Side-chain changes in a nanobody against dihydroorotate dehydrogenase

The site on dihydroorotate dehydrogenase posed a problem of mixed chemistry. Its helices, strands and loops placed acidic and basic side chains among aromatic and aliphatic ones, so a binder had to cover nonpolar surface without stranding charges away from water. The structures and outcomes described here all came from computation, and none was checked by experiment.

Target sequence: MKYRMVMYESNYIVVLVTVPNRDVGDEIARFLINDKLAACVNVINGLRSIYYWKGGVEEDNETLLIIKSRKDKLNDLIKSIRERHPYKVPEIIALPIIGGLTEYLEWINETLSRD

Starting nanobody: EVQLVESGGGVVQPGRSLRLSCAASGFTDDIHLMHWVRQAPGKGLEWIGWILKVDITYYNPSLKSLVTISRDDSTNTLYLQMNSLRAEDTAIYYCARLIIERHHVSEGYWGKGTLVTVSS

Predicted starting complex, target first:
């Protein structure tokens, strides 16, 4: 029996996207899955956004997308999300997955490599 | 010169359908997002919905079953199809290009509006 090493050279990423509401989030999420740009998207309502605007602190309710994908998809992800996002400058940020359960990470790769 | 011009308004009987148009001209950039908004007599503005360049639409939930927004990018024209019109749909209908940055309108362009009167 061989151990499966956790990969530290990561092609896997998590992308965080803030959207105004669930409907926008669901539409973007479904497109990304169907177009093989993401393996999984979590759509989380109840996001409280607190930020500066014009010298004051503002607060709003939004929806968060947590997108699991590969690094080589990032440019297409950003382009597709921007096209489907109502904000001119949407929050789209990518974080490296530095490791994780090997079987889950491999499922991401297999899912995005089909077709 | 930037212009948004609505048309297609008028007097219509309850239960009928009406299609409004909005012609956009003078914009030098790609029009990403367009809105329909209405204002009934004596009321505030009511958002109807918006459409993205990729033809994805989002609607006010209270109006979702009654309206359809579409666009023709070859003519820079925005459409609002309204069905089963009622007296409470009497309003001035505006098209708008509202640029939203993190929940705030940073730039706004409005048409002059077209009056729709639903009357027996």
């Amino acid at each position: 029996m061989k151990y499966r090493m956790v990969m530290y050279e990561s092609n896997y990423i998590v992308v965080l996207v803030t959207v105004p509401n669930r409907d926008v989030g669901d539409e973007i999420a479904r497109f990304l899955i169907n177009d093989k740009l993401a393996a999984c998207v979590n759509v989380i309502n109840g996001l409280r956004s607190i930020y500066y605007w014009k010298g004051g602190v503002e607060e709003d309710n939004e929806t968060l997308l947590i997108i699991k994908s590969r690094k080589d998809k990032l440019n297409d992800l950003i382009k597709s999300i921007r096209e489907r996002h109502p904000y001119k400058v949407p929050e789209i940020i990518a974080l490296p997955i530095i490791g994780g359960l090997t079987e889950y990470l491999e499922w991401i790769n297999e899912t995005l490599s089909r077709d | 010169e930037v212009q948004l011009v609505e048309s297609g308004g008028g007097v219509v009987q309850p239960g009928r359908s009406l299609r409004l148009s909005c012609a956009a001209s003078g914009f030098t950039d790609d029009i990403h997002l367009m809105h329909w908004v209405r204002q009934a007599p004596g009321k505030g503005l009511e958002w109807i919905g918006w459409i993205l360049k990729v033809d994805i639409t989002y609607y006010n939930p209270s109006l979702k079953s009654l309206v359809t927004i579409s666009r023709d990018d070859s003519t820079n024209t925005l459409y609002l199809q309204m069905n089963s019109l009622r007296a409470e749909d009497t309003a001035i209908y505006y098209c708008a290009r509202l640029i939203i940055e993190r929940h705030h309108v940073s730039e706004g362009y409005w048409g002059k509006g077209t009056l729709v009167t639903v009357s027996s």

Residues were numbered sequentially along each chain, not by an antibody scheme. Each variant was built on and compared with the baseline, the best design up to that point.

1. Tyr58Arg, in CDR2, ranked level with the starting design and was not kept. Tyrosine had rested against the target's Asp23 and Val24, whereas arginine formed a salt bridge with Asp23 and left Val24. The added charge pairing may have offset the lost packing.

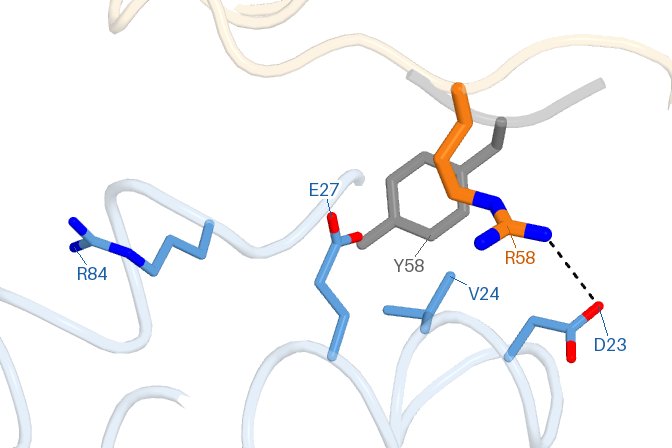
Tyr58Arg near target Asp23 and Val24, with the old side chain gray, the new one orange and target residues blue. Here and below, any dashes link polar atoms that lie close in one sampled model; some don't hold up in repeat predictions, and the text doesn't count them.

2. Ile99Glu, in CDR3, was predicted to stabilize the complex and entered the baseline. Isoleucine had only packed against the target's Lys88, while glutamate kept that contact and added a salt bridge. Pairing the lysine's charge probably explained the gain, although contacts also shifted in all three binder loops.

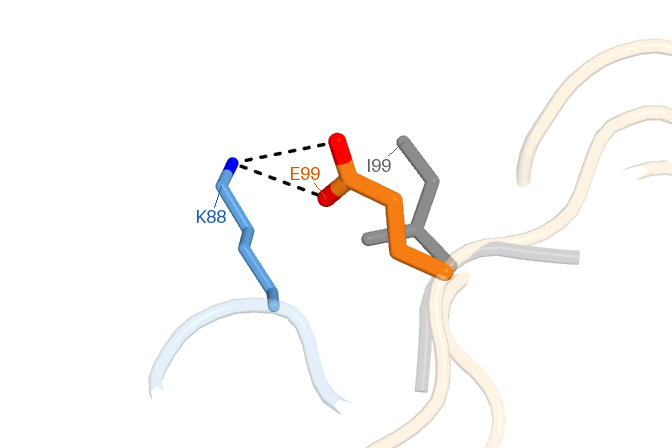
Ile99Glu beside target Lys88.

3. Arg102Gly, in CDR3, lowered predicted affinity and was dropped. Arginine had lain against the target's Tyr51, Asp60, Glu62 and Tyr87, with a salt bridge to Glu62. Glycine hardly reached this acidic and aromatic patch, and may also have loosened the loop.

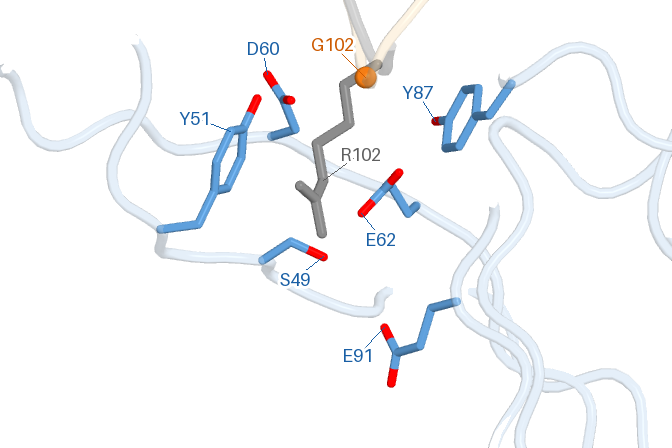
Arg102Gly among target Tyr51, Asp60, Glu62 and Tyr87.

4. Tyr58Asn with Ile100Met outperformed the baseline in silico, and both changes were carried forward. Position 58 traded packing against the target's Asn21 and Asp23 for a hydrogen bond to Asn21. In CDR3, methionine retained isoleucine's contact with target Tyr87 and its backbone hydrogen bond with Lys88, though not the Pro86 contact in this model. Neither change could be credited alone.

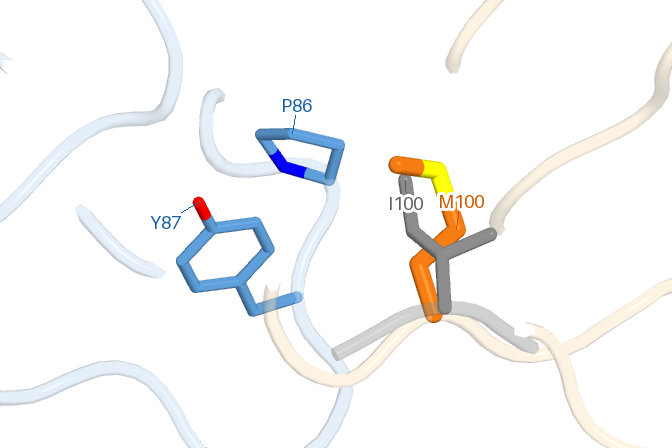
Ile100Met beside target Pro86 and Tyr87.

5. Ile56Asn, in CDR2, left predicted affinity about the same, and the baseline stood. Asparagine largely gave up isoleucine's packing against the target's Glu27 and Arg84, which suggested that this contact contributed little.

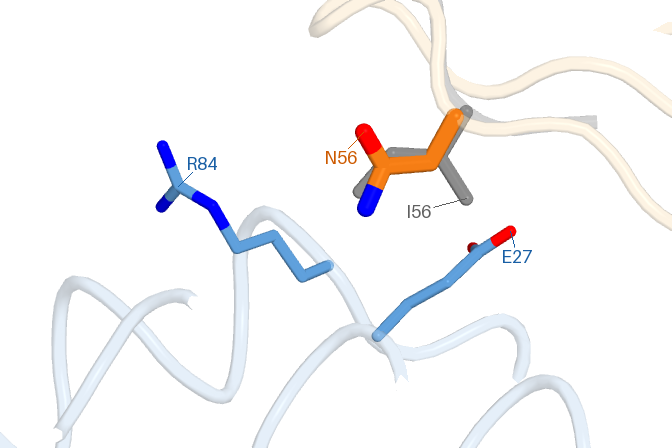
Ile56Asn near target Glu27 and Arg84.

6. Met100Tyr ranked lower, so methionine stayed. The backbone hydrogen bond with target Lys88 survived, but packing against Tyr87 disappeared, and the binder's Glu99 lost its salt bridge to Lys88. The rigid ring seemed to fit poorly where a flexible chain had lain.

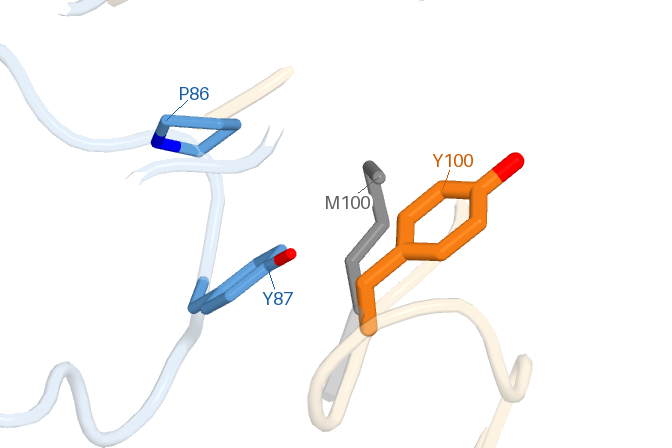
Met100Tyr with target Pro86 and Tyr87.

7. Ile56Leu with His104Arg made no clear predicted difference, and neither was retained. Leucine touched the target's Glu27 and Arg84 as isoleucine had. In CDR3, arginine stayed against target Trp53 and exchanged histidine's hydrogen bonds to Tyr51 and Trp53 for a salt bridge with Glu58, possibly an even trade.

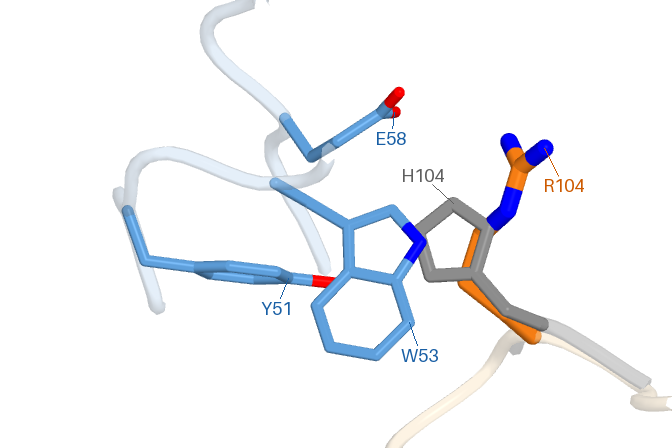
His104Arg near target Tyr51, Trp53 and Glu58.

8. Asn58Leu with Met100Glu produced a large predicted loss and was discarded. Leucine touched the target's Asp23 but could not hydrogen-bond to Asn21, and the binder's framework Lys64 lost its salt bridge to Asp23. Glutamate kept the backbone bond with target Lys88 but left Tyr87. A charge at this formerly nonpolar contact was a plausible cost, though the two effects were not separated.

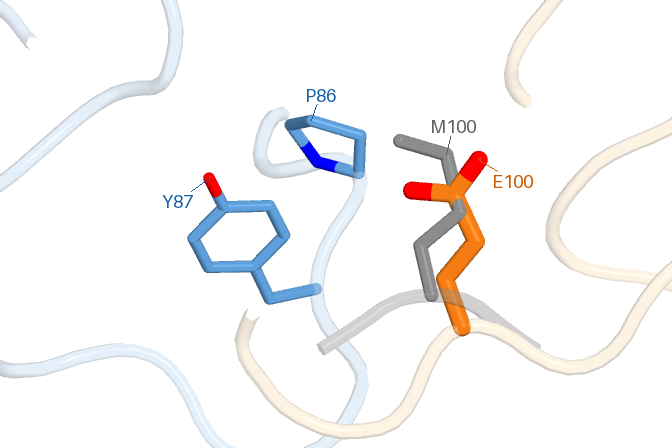
Met100Glu beside target Pro86 and Tyr87.

9. Met100Lys was predicted to destabilize the complex greatly and was rejected. Lysine preserved both the packing against target Tyr87 and the backbone bond with Lys88, so its own contacts did not explain the result. Elsewhere, binder Arg97 came close to the like charge of Lys88, and binder Asn58 and Lys64 lost their links to target Asn21 and Asp23. Extra positive charge near Lys88 may have unsettled the wider interface.

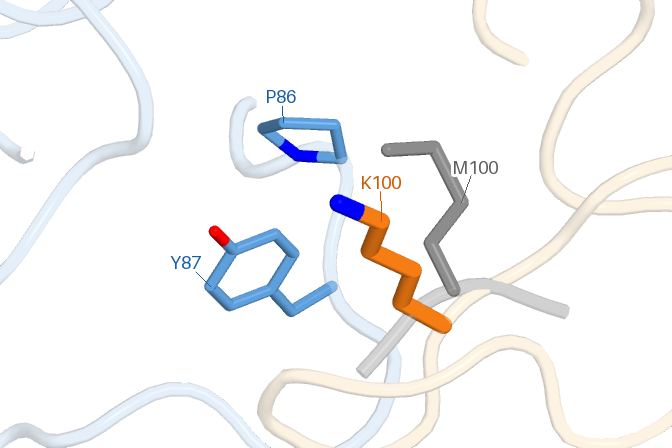
Met100Lys near target Pro86 and Tyr87.

10. Leu33Phe in CDR1 with Trp50Phe in CDR2 ranked far lower, leaving the baseline in place. Both original residues had packed against the target's Pro86, and tryptophan had also reached Val24. The variant could not be placed reliably on the target, so its contacts were unknown. A disturbed fit around the proline was one possible cause.

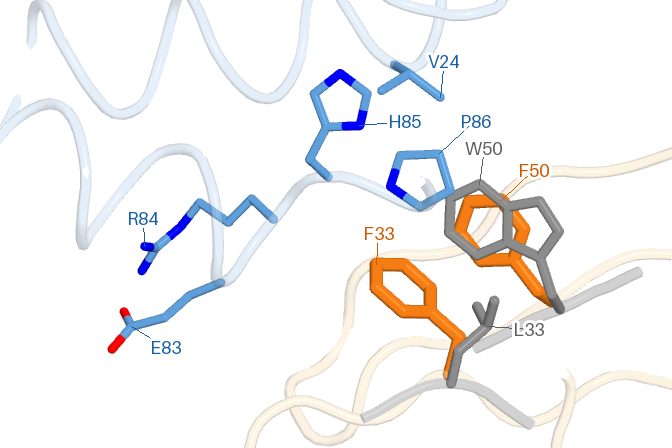
Leu33Phe and Trp50Phe with target Val24 and Pro86.

11. Trp50Glu with Leu52Ile, both in CDR2, underperformed severely in silico and was set aside. In the baseline, tryptophan had covered the target's Val24 and Pro86, while leucine lay against Arg84 and His85. Again no dependable binding geometry emerged. Putting a carboxylate against nonpolar surface was a likely penalty, but isoleucine's different branching could also have mattered.

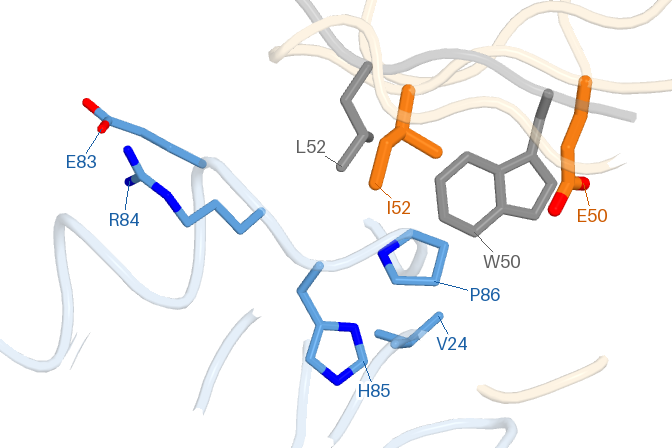
Trp50Glu and Leu52Ile with target Val24, Arg84, His85 and Pro86.

12. Asn58Leu with His103Asp gave lower predicted affinity and was not adopted. Leucine again forfeited the hydrogen bond to target Asn21, and binder Lys64 again parted from target Asp23. In CDR3, histidine had packed against and hydrogen-bonded to target Asp60, whereas aspartate set a negative charge beside it. Repulsion and lost polar bonds could each have contributed.

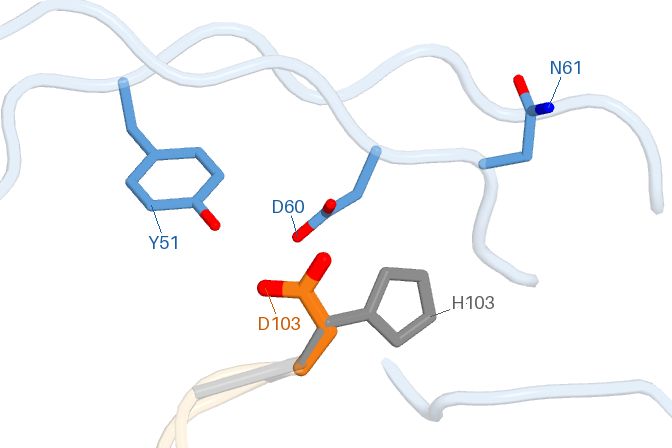
His103Asp near target Tyr51, Asp60 and Asn61.

13. Glu101Tyr, in CDR3, brought a predicted gain and joined the baseline. Both residues packed against the target's Trp53 and Lys88, so no new partner accounted for the improvement. An aromatic ring may have covered the indole and the lysine's hydrocarbon stem better, at a smaller cost in shedding water.

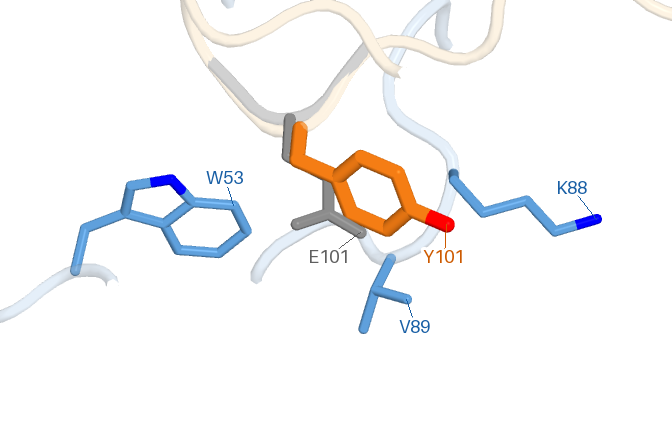
Glu101Tyr beside target Trp53, Lys88 and Val89.

14. Trp50Leu with Asn58Ser was predicted to destabilize the complex, and both were dropped. Serine preserved the hydrogen bond to the target's Asn21, while leucine held on to Pro86 but no longer reached Val24. This pointed to the smaller side chain at position 50, without isolating it.

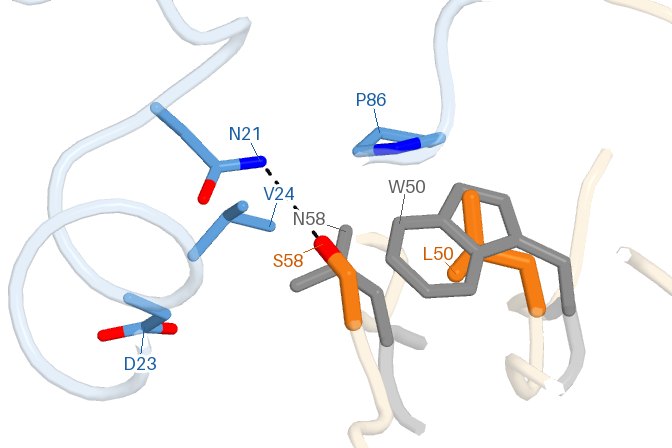
Trp50Leu and Asn58Ser with target Asn21, Asp23, Val24 and Pro86.

15. His104Trp ranked about even with the baseline and was not kept. Tryptophan packed against the target's Trp53 and Glu58 as histidine had, but lacked the hydrogen bond to Trp53. Binder His103 gained one to Glu58, perhaps compensating.

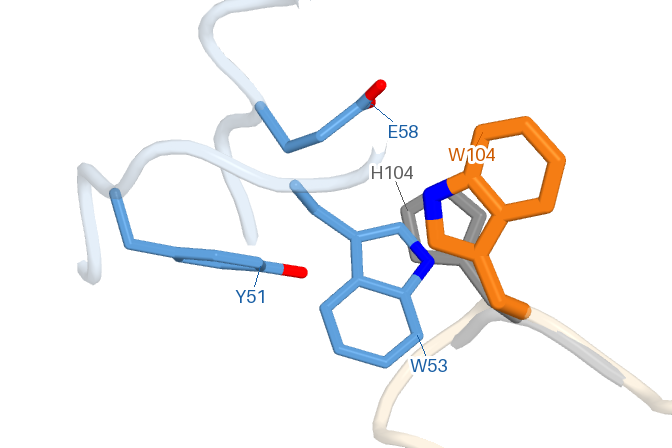
His104Trp near target Tyr51, Trp53 and Glu58.

16. Arg102Tyr underperformed in silico, so arginine remained. Arginine had formed salt bridges with the target's Glu62 and Glu91 and packed against Tyr51 and Tyr87, while tyrosine retained only the Tyr51 contact. Together with the glycine result, this suggested that the patch favored a long, positively charged side chain over bulk alone.

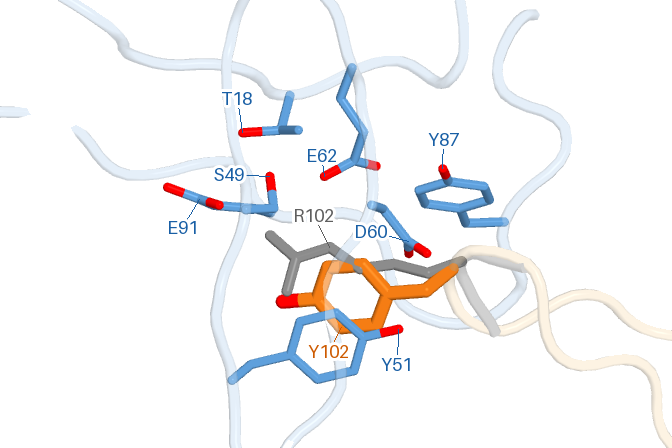
Arg102Tyr among target Tyr51, Glu62, Tyr87 and Glu91.

17. Val54Thr, in CDR2, was predicted to be neutral, and valine stayed. The similarly shaped threonine kept the packing against target Glu83 and Arg84 and added a hydrogen bond to the Glu83 backbone. That bond may only have repaid the cost of taking a hydroxyl out of water.

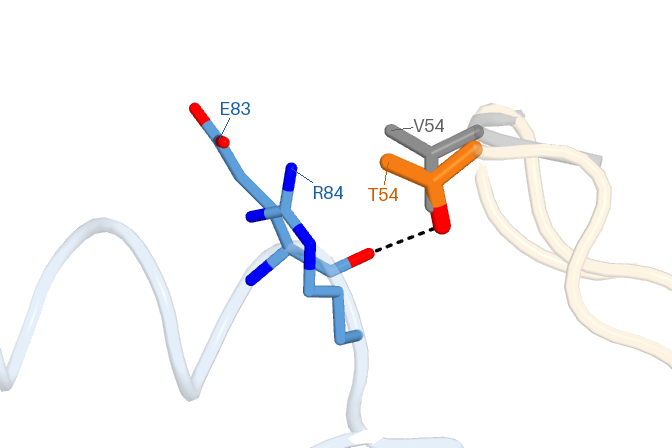
Val54Thr beside target Glu83 and Arg84.

The best design was variant 13, which carried Tyr58Asn, Ile99Glu, Ile100Met and Glu101Tyr. It ranked far higher than the start, and its interface was modelled with confidence.

Final nanobody: EVQLVESGGGVVQPGRSLRLSCAASGFTDDIHLMHWVRQAPGKGLEWIGWILKVDITNYNPSLKSLVTISRDDSTNTLYLQMNSLRAEDTAIYYCARLEMYRHHVSEGYWGKGTLVTVSS

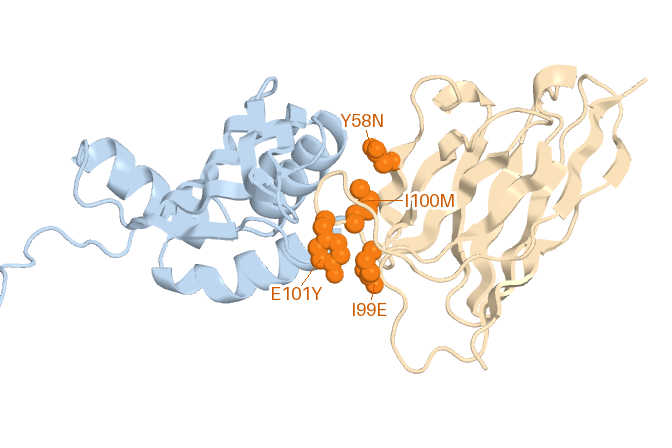
The whole final complex, with the target pale blue, the binder pale orange and side chains that differ from the start shown as orange spheres.

The predictions favored a CDR3 matched closely to the target's local chemistry. Binder position 99 did better with an acid beside target Lys88, although the final model showed packing there without the salt bridge. Position 100 suited a nonpolar, nonaromatic chain against target Pro86 and Tyr87, with its backbone bonded to Lys88. Position 101 preferred tyrosine to glutamate against target Trp53, and position 102 did best with arginine bridging target Glu62 and Glu91. Binder His103 supplied a hydrogen bond to target Asp60.

Outside CDR3, the favored arrangement had binder Leu33, Trp50 and Leu52 covering target Val24 and the stretch from Arg84 to Pro86, with a small polar residue at binder position 58 bonded to target Asn21. That evidence came from paired changes and was less certain. Binder positions 54, 56 and 104 tolerated the replacements tried, without predicted gain. The predictions argued against lysine or tyrosine at position 100 and against giving up Arg102. More tentatively, they disfavored an acid at 100 or 103, leucine at 58, and a smaller or charged side chain in place of Trp50.